# Fitting a β-sheet minibinder to a helical site on a heme-degrading domain-containing protein

The site on this heme-degrading domain-containing protein from Actinomycetes posed a mixed chemical problem. Its helices exposed leucines and a proline among glutamates and arginines, so a binder had to cover nonpolar surface while accommodating charges of both signs. All structures and binding outcomes described here were computed, not measured.

Target sequence: MTDAHDAAELLPLLLEQERILQFDSFDVGDAWAVGSRLVELGNARKHPIAVSIMFGDQRVFHAALSGACADNDAWLENKFRVVRRFASSSFAVGTRFRANSRDFRTESNLDPNTHAAHGGAFPLRVRGSLIGVVGVSGLAQREDHDLVVEVLEEHRSTHG

Starting 83-residue binder: SVTYDGDYRIERRRIRYESDGRLYTTWSVYDKDGNLVLAALRDEDGNVTIVVFDDDGGKQEEYFLDDVSVDDVDDAILELLRQ

Predicted complex (target, then binder):
Amino acid sequence: MTDAHDAAELLPLLLEQERILQFDSFDVGDAWAVGSRLVELGNARKHPIAVSIMFGDQRVFHAALSGACADNDAWLENKFRVVRRFASSSFAVGTRFRANSRDFRTESNLDPNTHAAHGGAFPLRVRGSLIGVVGVSGLAQREDHDLVVEVLEEHRSTHG
Amino acid sequence: SVTYDGDYRIERRRIRYESDGRLYTTWSVYDKDGNLVLAALRDEDGNVTIVVFDDDGGKQEEYFLDDVSVDDVDDAILELLRQ
Repeated sequence: MTDAHDAAELLPLLLEQERILQFDSFDVGDAWAVGSRLVELGNARKHPIAVSIMFGDQRVFHAALSGACADNDAWLENKFRVVRRFASSSFAVGTRFRANSRDFRTESNLDPNTHAAHGGAFPLRVRGSLIGVVGVSGLAQREDHDLVVEVLEEHRSTHG
Repeated sequence: SVTYDGDYRIERRRIRYESDGRLYTTWSVYDKDGNLVLAALRDEDGNVTIVVFDDDGGKQEEYFLDDVSVDDVDDAILELLRQ
């Protein structure tokens, strides 16, 4: 009950982030800026993370920081599949299940080995259309999510 | 606070989010079986996001309101529940 109530309180905030953190345009130059900023913060904070951005099947940014490993890449792909499937951040999807006291791994009807409803991946939207995904793997799920949001907020405020 | 509208339980809370330091009002609505059917949030500027969930949790309707009061959101939620 307490976990479900905490998730229910968090969920609308996560959905507001997705509504606000959209762009009028987002090309490979934006992907470089966002990805590079995630790397910069990750290095400054000593985070052992992998960073990736994809437009459809095209990987437009990827970096592995000190301490990251192939398992982080696998987690990123699993989180990205959730973002693409549900058109929502991987943290929001996981939070939605918890708010309803449901287990994503057993009750989503998706393969838990290829889908991870854990924070760290976020939809890239241009005028409401999902054009890509951005993600971080290597920290606790909320920290992965918050790092991505931090950089997207910063980029949106300077890009307009 | 908790209120009821028929079989629905409506929880309204004020929270300060650690990540941004901002104050929000949130609503969570549960049906008689305890399933979350609606979640809403109003920020300090009166911008509101309302999400209505289906049984699967994968199909949802989203509503956005601008520059509205907490009482306006209370009323909007009640109207949505009575559809």

The starting binder laid its sheet across the target's Leu11, Pro12 and Leu13. Its Arg13 formed a salt bridge with target Glu9, while its Asp43 sat near the similarly charged target Glu16. A script chose the edits, and each design was compared with its parent, the best design up to that point.

## The sheet face and its neighbouring turns

K59I scored about level with the parent. On strand 6, Lys59 had made no lasting contact, whereas isoleucine reached the target's Leu15 and Arg96. The added contact brought no predicted benefit, and the edit was dropped.

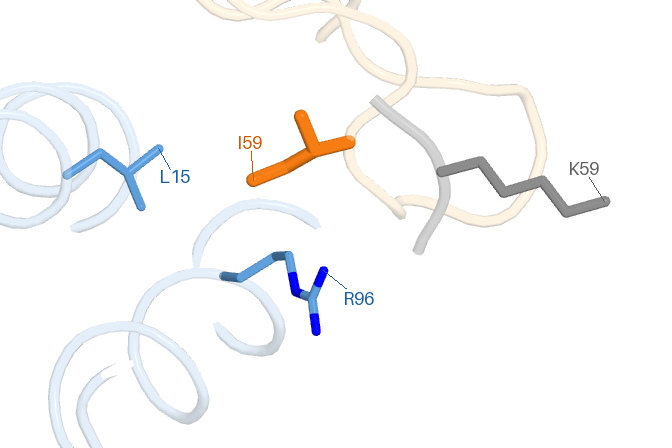
K59I near target Leu15 and Arg96, with the old binder overlaid on the new pose, the old side chain gray, the new one orange and target residues blue. Throughout, dashed lines are the polar contacts of just the one model drawn; the text goes by what most predictions agree on, which may be fewer bonds.

S19G+L41S was far more likely to bind, by the model, and became the parent. On strand 4, serine kept leucine's contacts with target Pro12 and Leu13, while loop residue Gly19 only grazed target Arg142 and Asp146. Binder Tyr17 gained a hydrogen bond to Asp146, and binder Phe53 and the Gly57 backbone reached target Asn100. Smaller residues may have let the sheet settle, but neither edit could be credited alone.

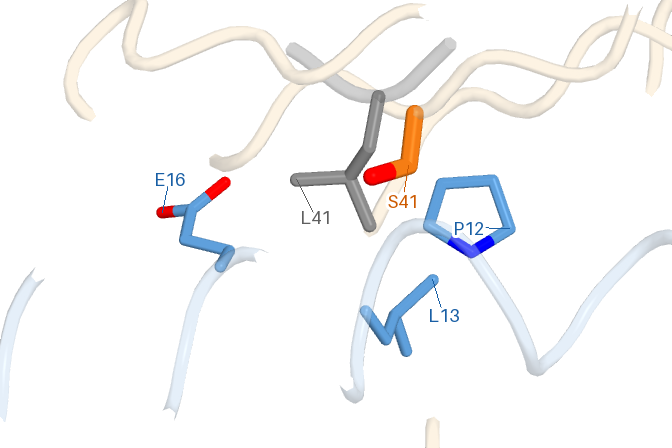
L41S beside target Pro12, Leu13 and Glu16.

I15V+F53N scored below the parent and was discarded. Valine on strand 2 still touched target Glu9. On strand 5, Asn53 hydrogen-bonded to target Asn100 but gave up the ring's contact with Leu11. The binder also lost backbone bonds to Asn100 and Arg102, and Lys59 left Arg96. Uncovering a leucine was a plausible cost.

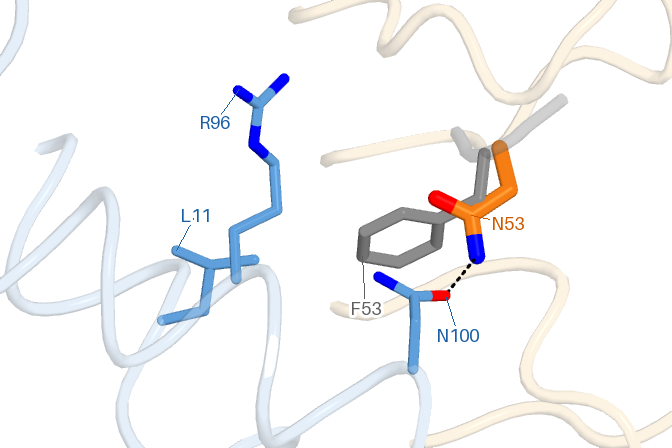
F53N among target Leu11, Arg96 and Asn100.

With T26V+T49V, the design fell far below the parent. Each edit replaced a hydroxyl with a methyl. On strand 3, Val26 still touched target Glu9 but could not hydrogen-bond to it; on strand 5, Val49 kept target Pro12 and also met Glu16. Binder Lys59 again left Arg96. Nonpolar groups against carboxylates may have been costly, though the edits were not separated.

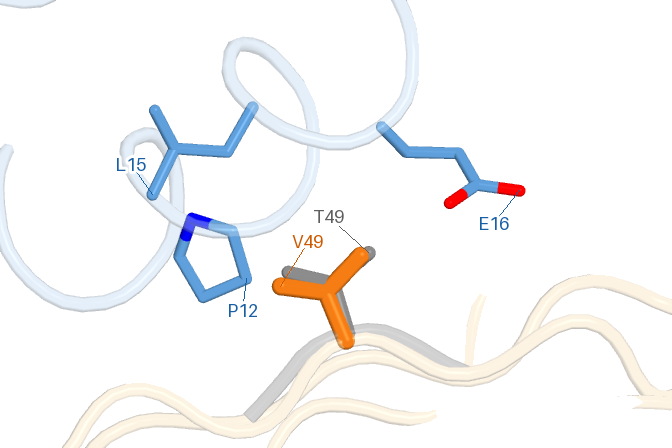
T49V near target Pro12, Leu15 and Glu16.

I15H+G19Y+G57D was far less likely to bind, by the model, which could not place the binder reliably. In the parent, Ile15 had touched target Glu9, Gly19 had skimmed Arg142 and Asp146, and Gly57 had bonded to Asn100 through its backbone. Replacing two loop glycines could have crowded the interface or strained the turns, but the cause remained unresolved.

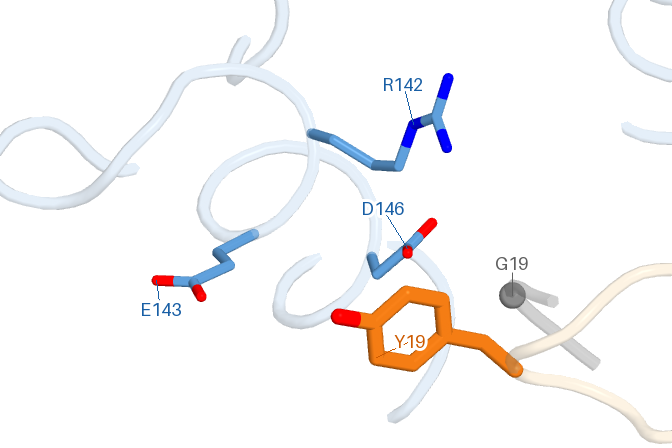
G19Y near target Arg142, Glu143 and Asp146.

## Peripheral positions and light contacts

S69E scored above the parent and was carried forward. Neither serine nor glutamate at this loop position held a contact with the target, so the interface offered no explanation.

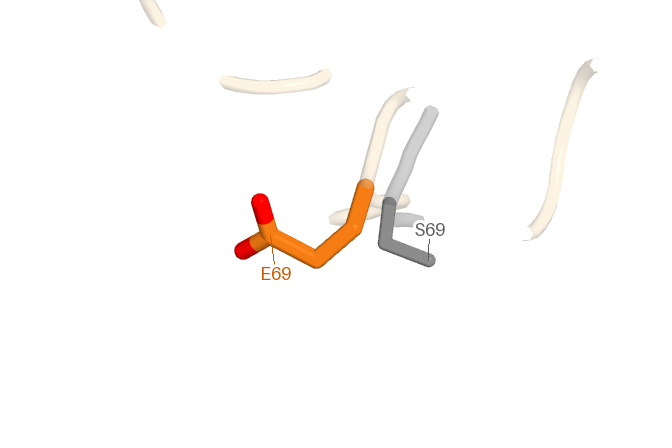
S69E, with no target residue close enough to draw.

V51A left the binder less likely to bind, by the model. Both side chains on strand 5 only brushed target Leu15, but binder Arg13 lost its packing against Glu9, and binder Lys59 against Arg96. Valine, which favors β-strands more than alanine does, may have supported the sheet.

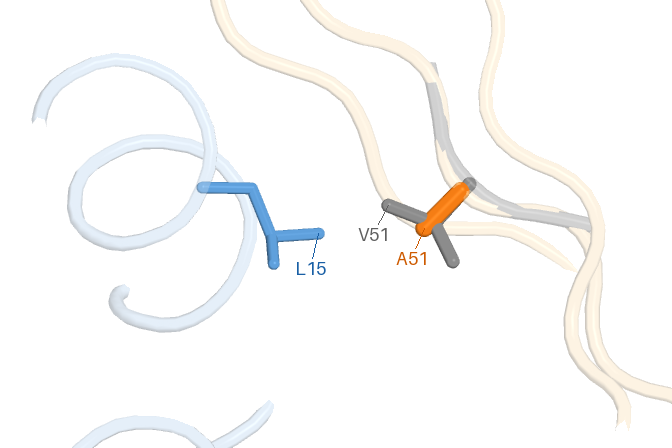
V51A beside target Leu15.

A40M made little difference to the prediction and was not kept. Despite its length, methionine on strand 4 touched target Pro12 as lightly as alanine had. Meanwhile, binder Ser41 lost target Leu13 and binder Lys59 lost Arg96.

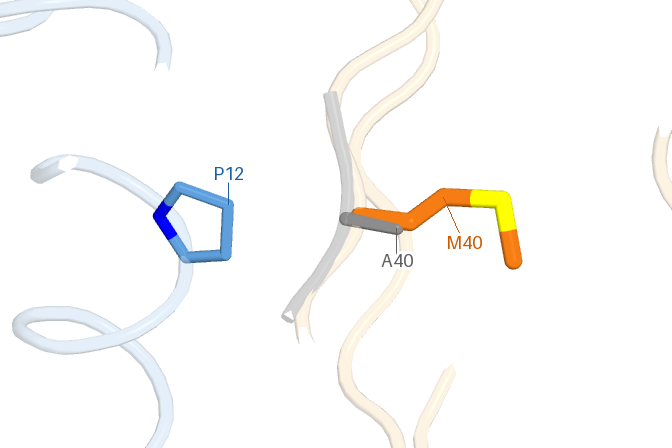
A40M beside target Pro12.

## Strand 6 and charges around the rim

E62V scored above the parent and replaced it. Glutamate on strand 6 had scarcely reached target Leu15, whereas valine rested against it, probably a better match for that nonpolar surface. Binder Thr49 gained a hydrogen bond to target Glu16, and Gln60 took over the Arg96 contact from Lys59, although Gly57 lost its bond to Asn100.

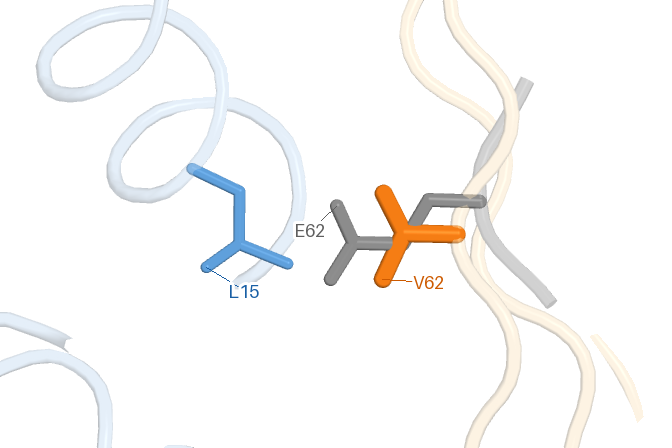
E62V against target Leu15.

Two positions along, Q60M made the design far less likely to bind, by the model. Glutamine had lain against target Arg96. With methionine the pose shifted, residue 60 met target Ser25, Phe26 and Asp27, and binder Phe53 left Leu11. The nonpolar side chain may have favored another patch at the expense of the original fit.

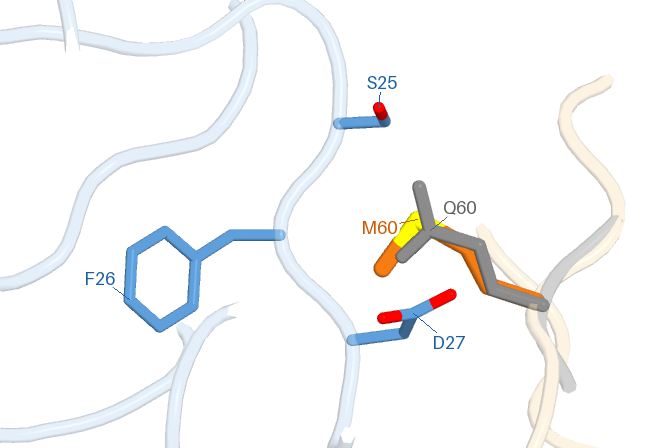
Q60M near target Ser25, Phe26 and Asp27, with the old binder overlaid on the new pose.

D43N+D67A scored far below the parent, and its placement on the target was too uncertain to interpret. Asp43 on strand 4 had sat near target Glu16, while loop residue Asp67 had made no persistent contact. Removing a likely repulsion should have been harmless, so the old contacts did not explain the drop.

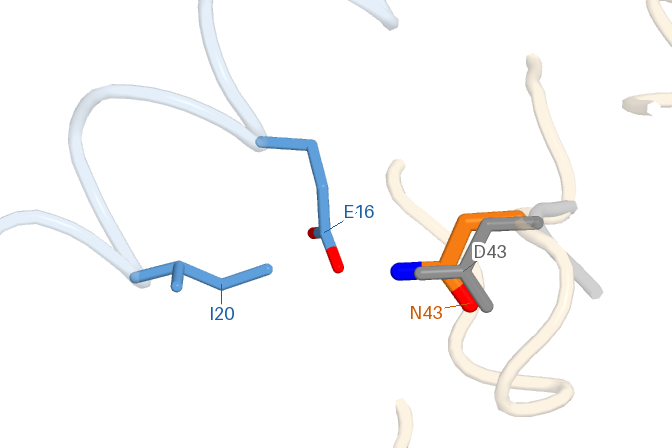
D43N near target Glu16 and Ile20, with the variant overlaid on the parent's pose.

E18K+K59I was less likely to bind, by the model. Loop residue Glu18 had formed a salt bridge with target Arg142, and lysine lost that contact. Ile59 displaced Gln60 from target Arg96, and backbone bonds to Asn100 and Arg102 returned. Since K59I alone had been neutral in the starting binder, the charge reversal was the likelier cause.

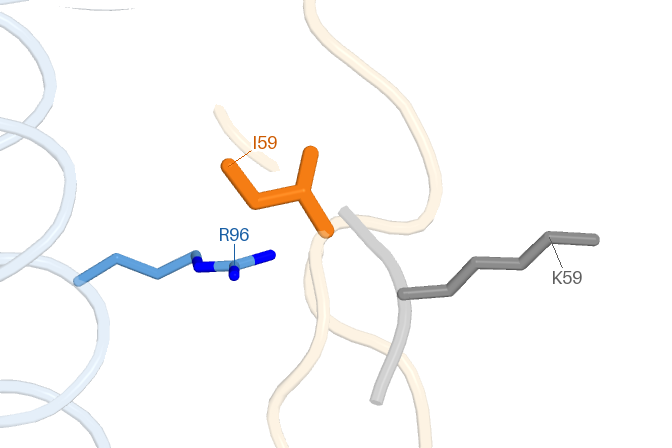
K59I beside target Arg96.

## Outlying residues and the glutamate-bearing helix

D5F+D20N scored above the parent and was adopted. Neither position, on strand 1 and in a loop respectively, held a target contact before or after, and binder Thr49 lost its hydrogen bond to Glu16. Shedding two negative charges might have suited an acidic site, but no contact accounted for the gain.

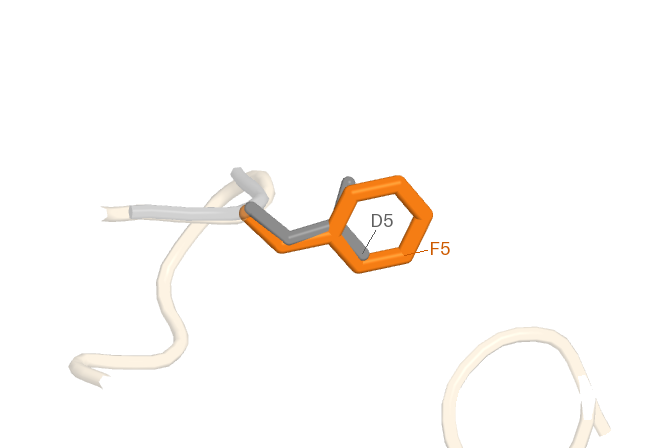
D5F, with no target residue near enough to draw.

On its own, D43N scored roughly the same as the parent, which stayed. Asparagine turned the like-charge pairing with target Glu16 into a hydrogen bond and close contact, without predicted benefit. This suggested that the earlier collapse involved D67A or the combination, although the parent had changed since.

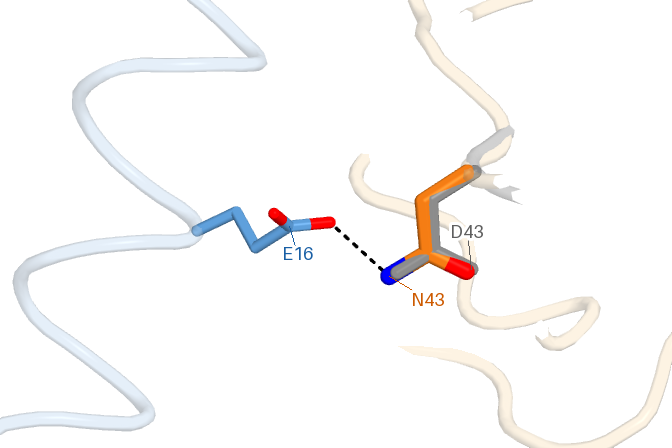
D43N beside target Glu16.

R9Q+S28L+S41I was about as likely to bind as the parent, by the model, and was set aside. On strand 2, Gln9 lost arginine's faint contact with target His5. On strand 3, Leu28 covered target His5, Ala8 and Glu9, where serine had only grazed the last two. Ile41 added Leu13 to its Pro12 contact, and binder Glu18 settled against Arg142. However, binder Tyr30 lost His5 and Leu36 lost Ala99, perhaps offsetting these gains.

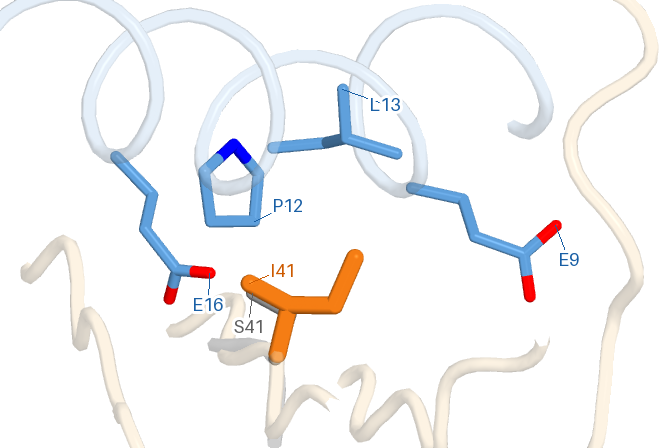
S41I among target Glu9, Pro12, Leu13 and Glu16.

T26V+S28T+D43N scored above the parent and was kept. Val26 again gave up the hydrogen bond to target Glu9, but Thr28 pressed against Ala8 and Glu9 and hydrogen-bonded to His5. Asn43 and binder Tyr24 both bonded to target Glu16. Binder Glu11 came near the like-charged Glu9, and Ile15 lost contact with it. Threonine's combination of methyl and hydroxyl plausibly helped, though it was never isolated. Val26 was tolerated here, pointing to T49V or the pairing in the earlier loss.

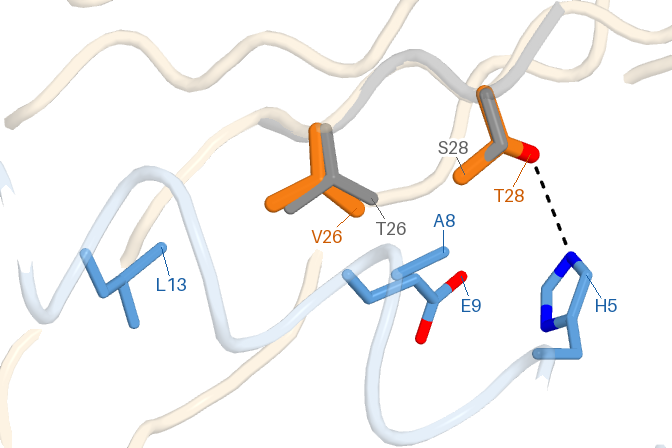
S28T and T26V beside target His5, Ala8, Glu9 and Leu13.

## The complete interface

That design was the best overall, carrying D5F+S19G+D20N+T26V+S28T+L41S+D43N+E62V+S69E. It scored far above the start, with a confidently predicted interface.

Final binder: SVTYFGDYRIERRRIRYEGNGRLYTVWTVYDKDGNLVLAASRNEDGNVTIVVFDDDGGKQEVYFLDDVEVDDVDDAILELLRQ

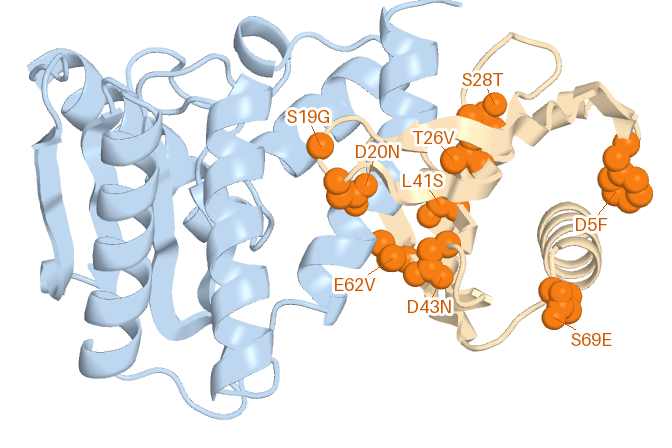
The final complex, with the target pale blue, the binder pale orange and side chains that differ from the start as orange spheres.

## What this target wants from a binder

The predictions favored a sheet with compact side chains at its centre: binder Ala39, Ser41, Thr49 and Val51 over target Pro12. The target's leucines took nonpolar or aromatic partners, with Phe53 on Leu11, Tyr17 and Tyr24 on Leu13, and Val62 on Leu15.

Around that core, the favored design offered complementary polar groups: binder Arg13 to target Glu9, Thr28 to His5, Tyr24 and Asn43 to Glu16, Tyr17 to Asp146, and Asp66 to Arg19. Binder Gln60 lay against target Arg96.

The predictions argued most directly against methionine at binder position 60 and alanine at 51. On evidence from combined edits, they also disfavored lysine at 18, asparagine at 53, valine at 49, alanine at 67 and replacing the loop glycines at 19 and 57. Extra bulk or extra contacts alone did not reliably improve predicted binding.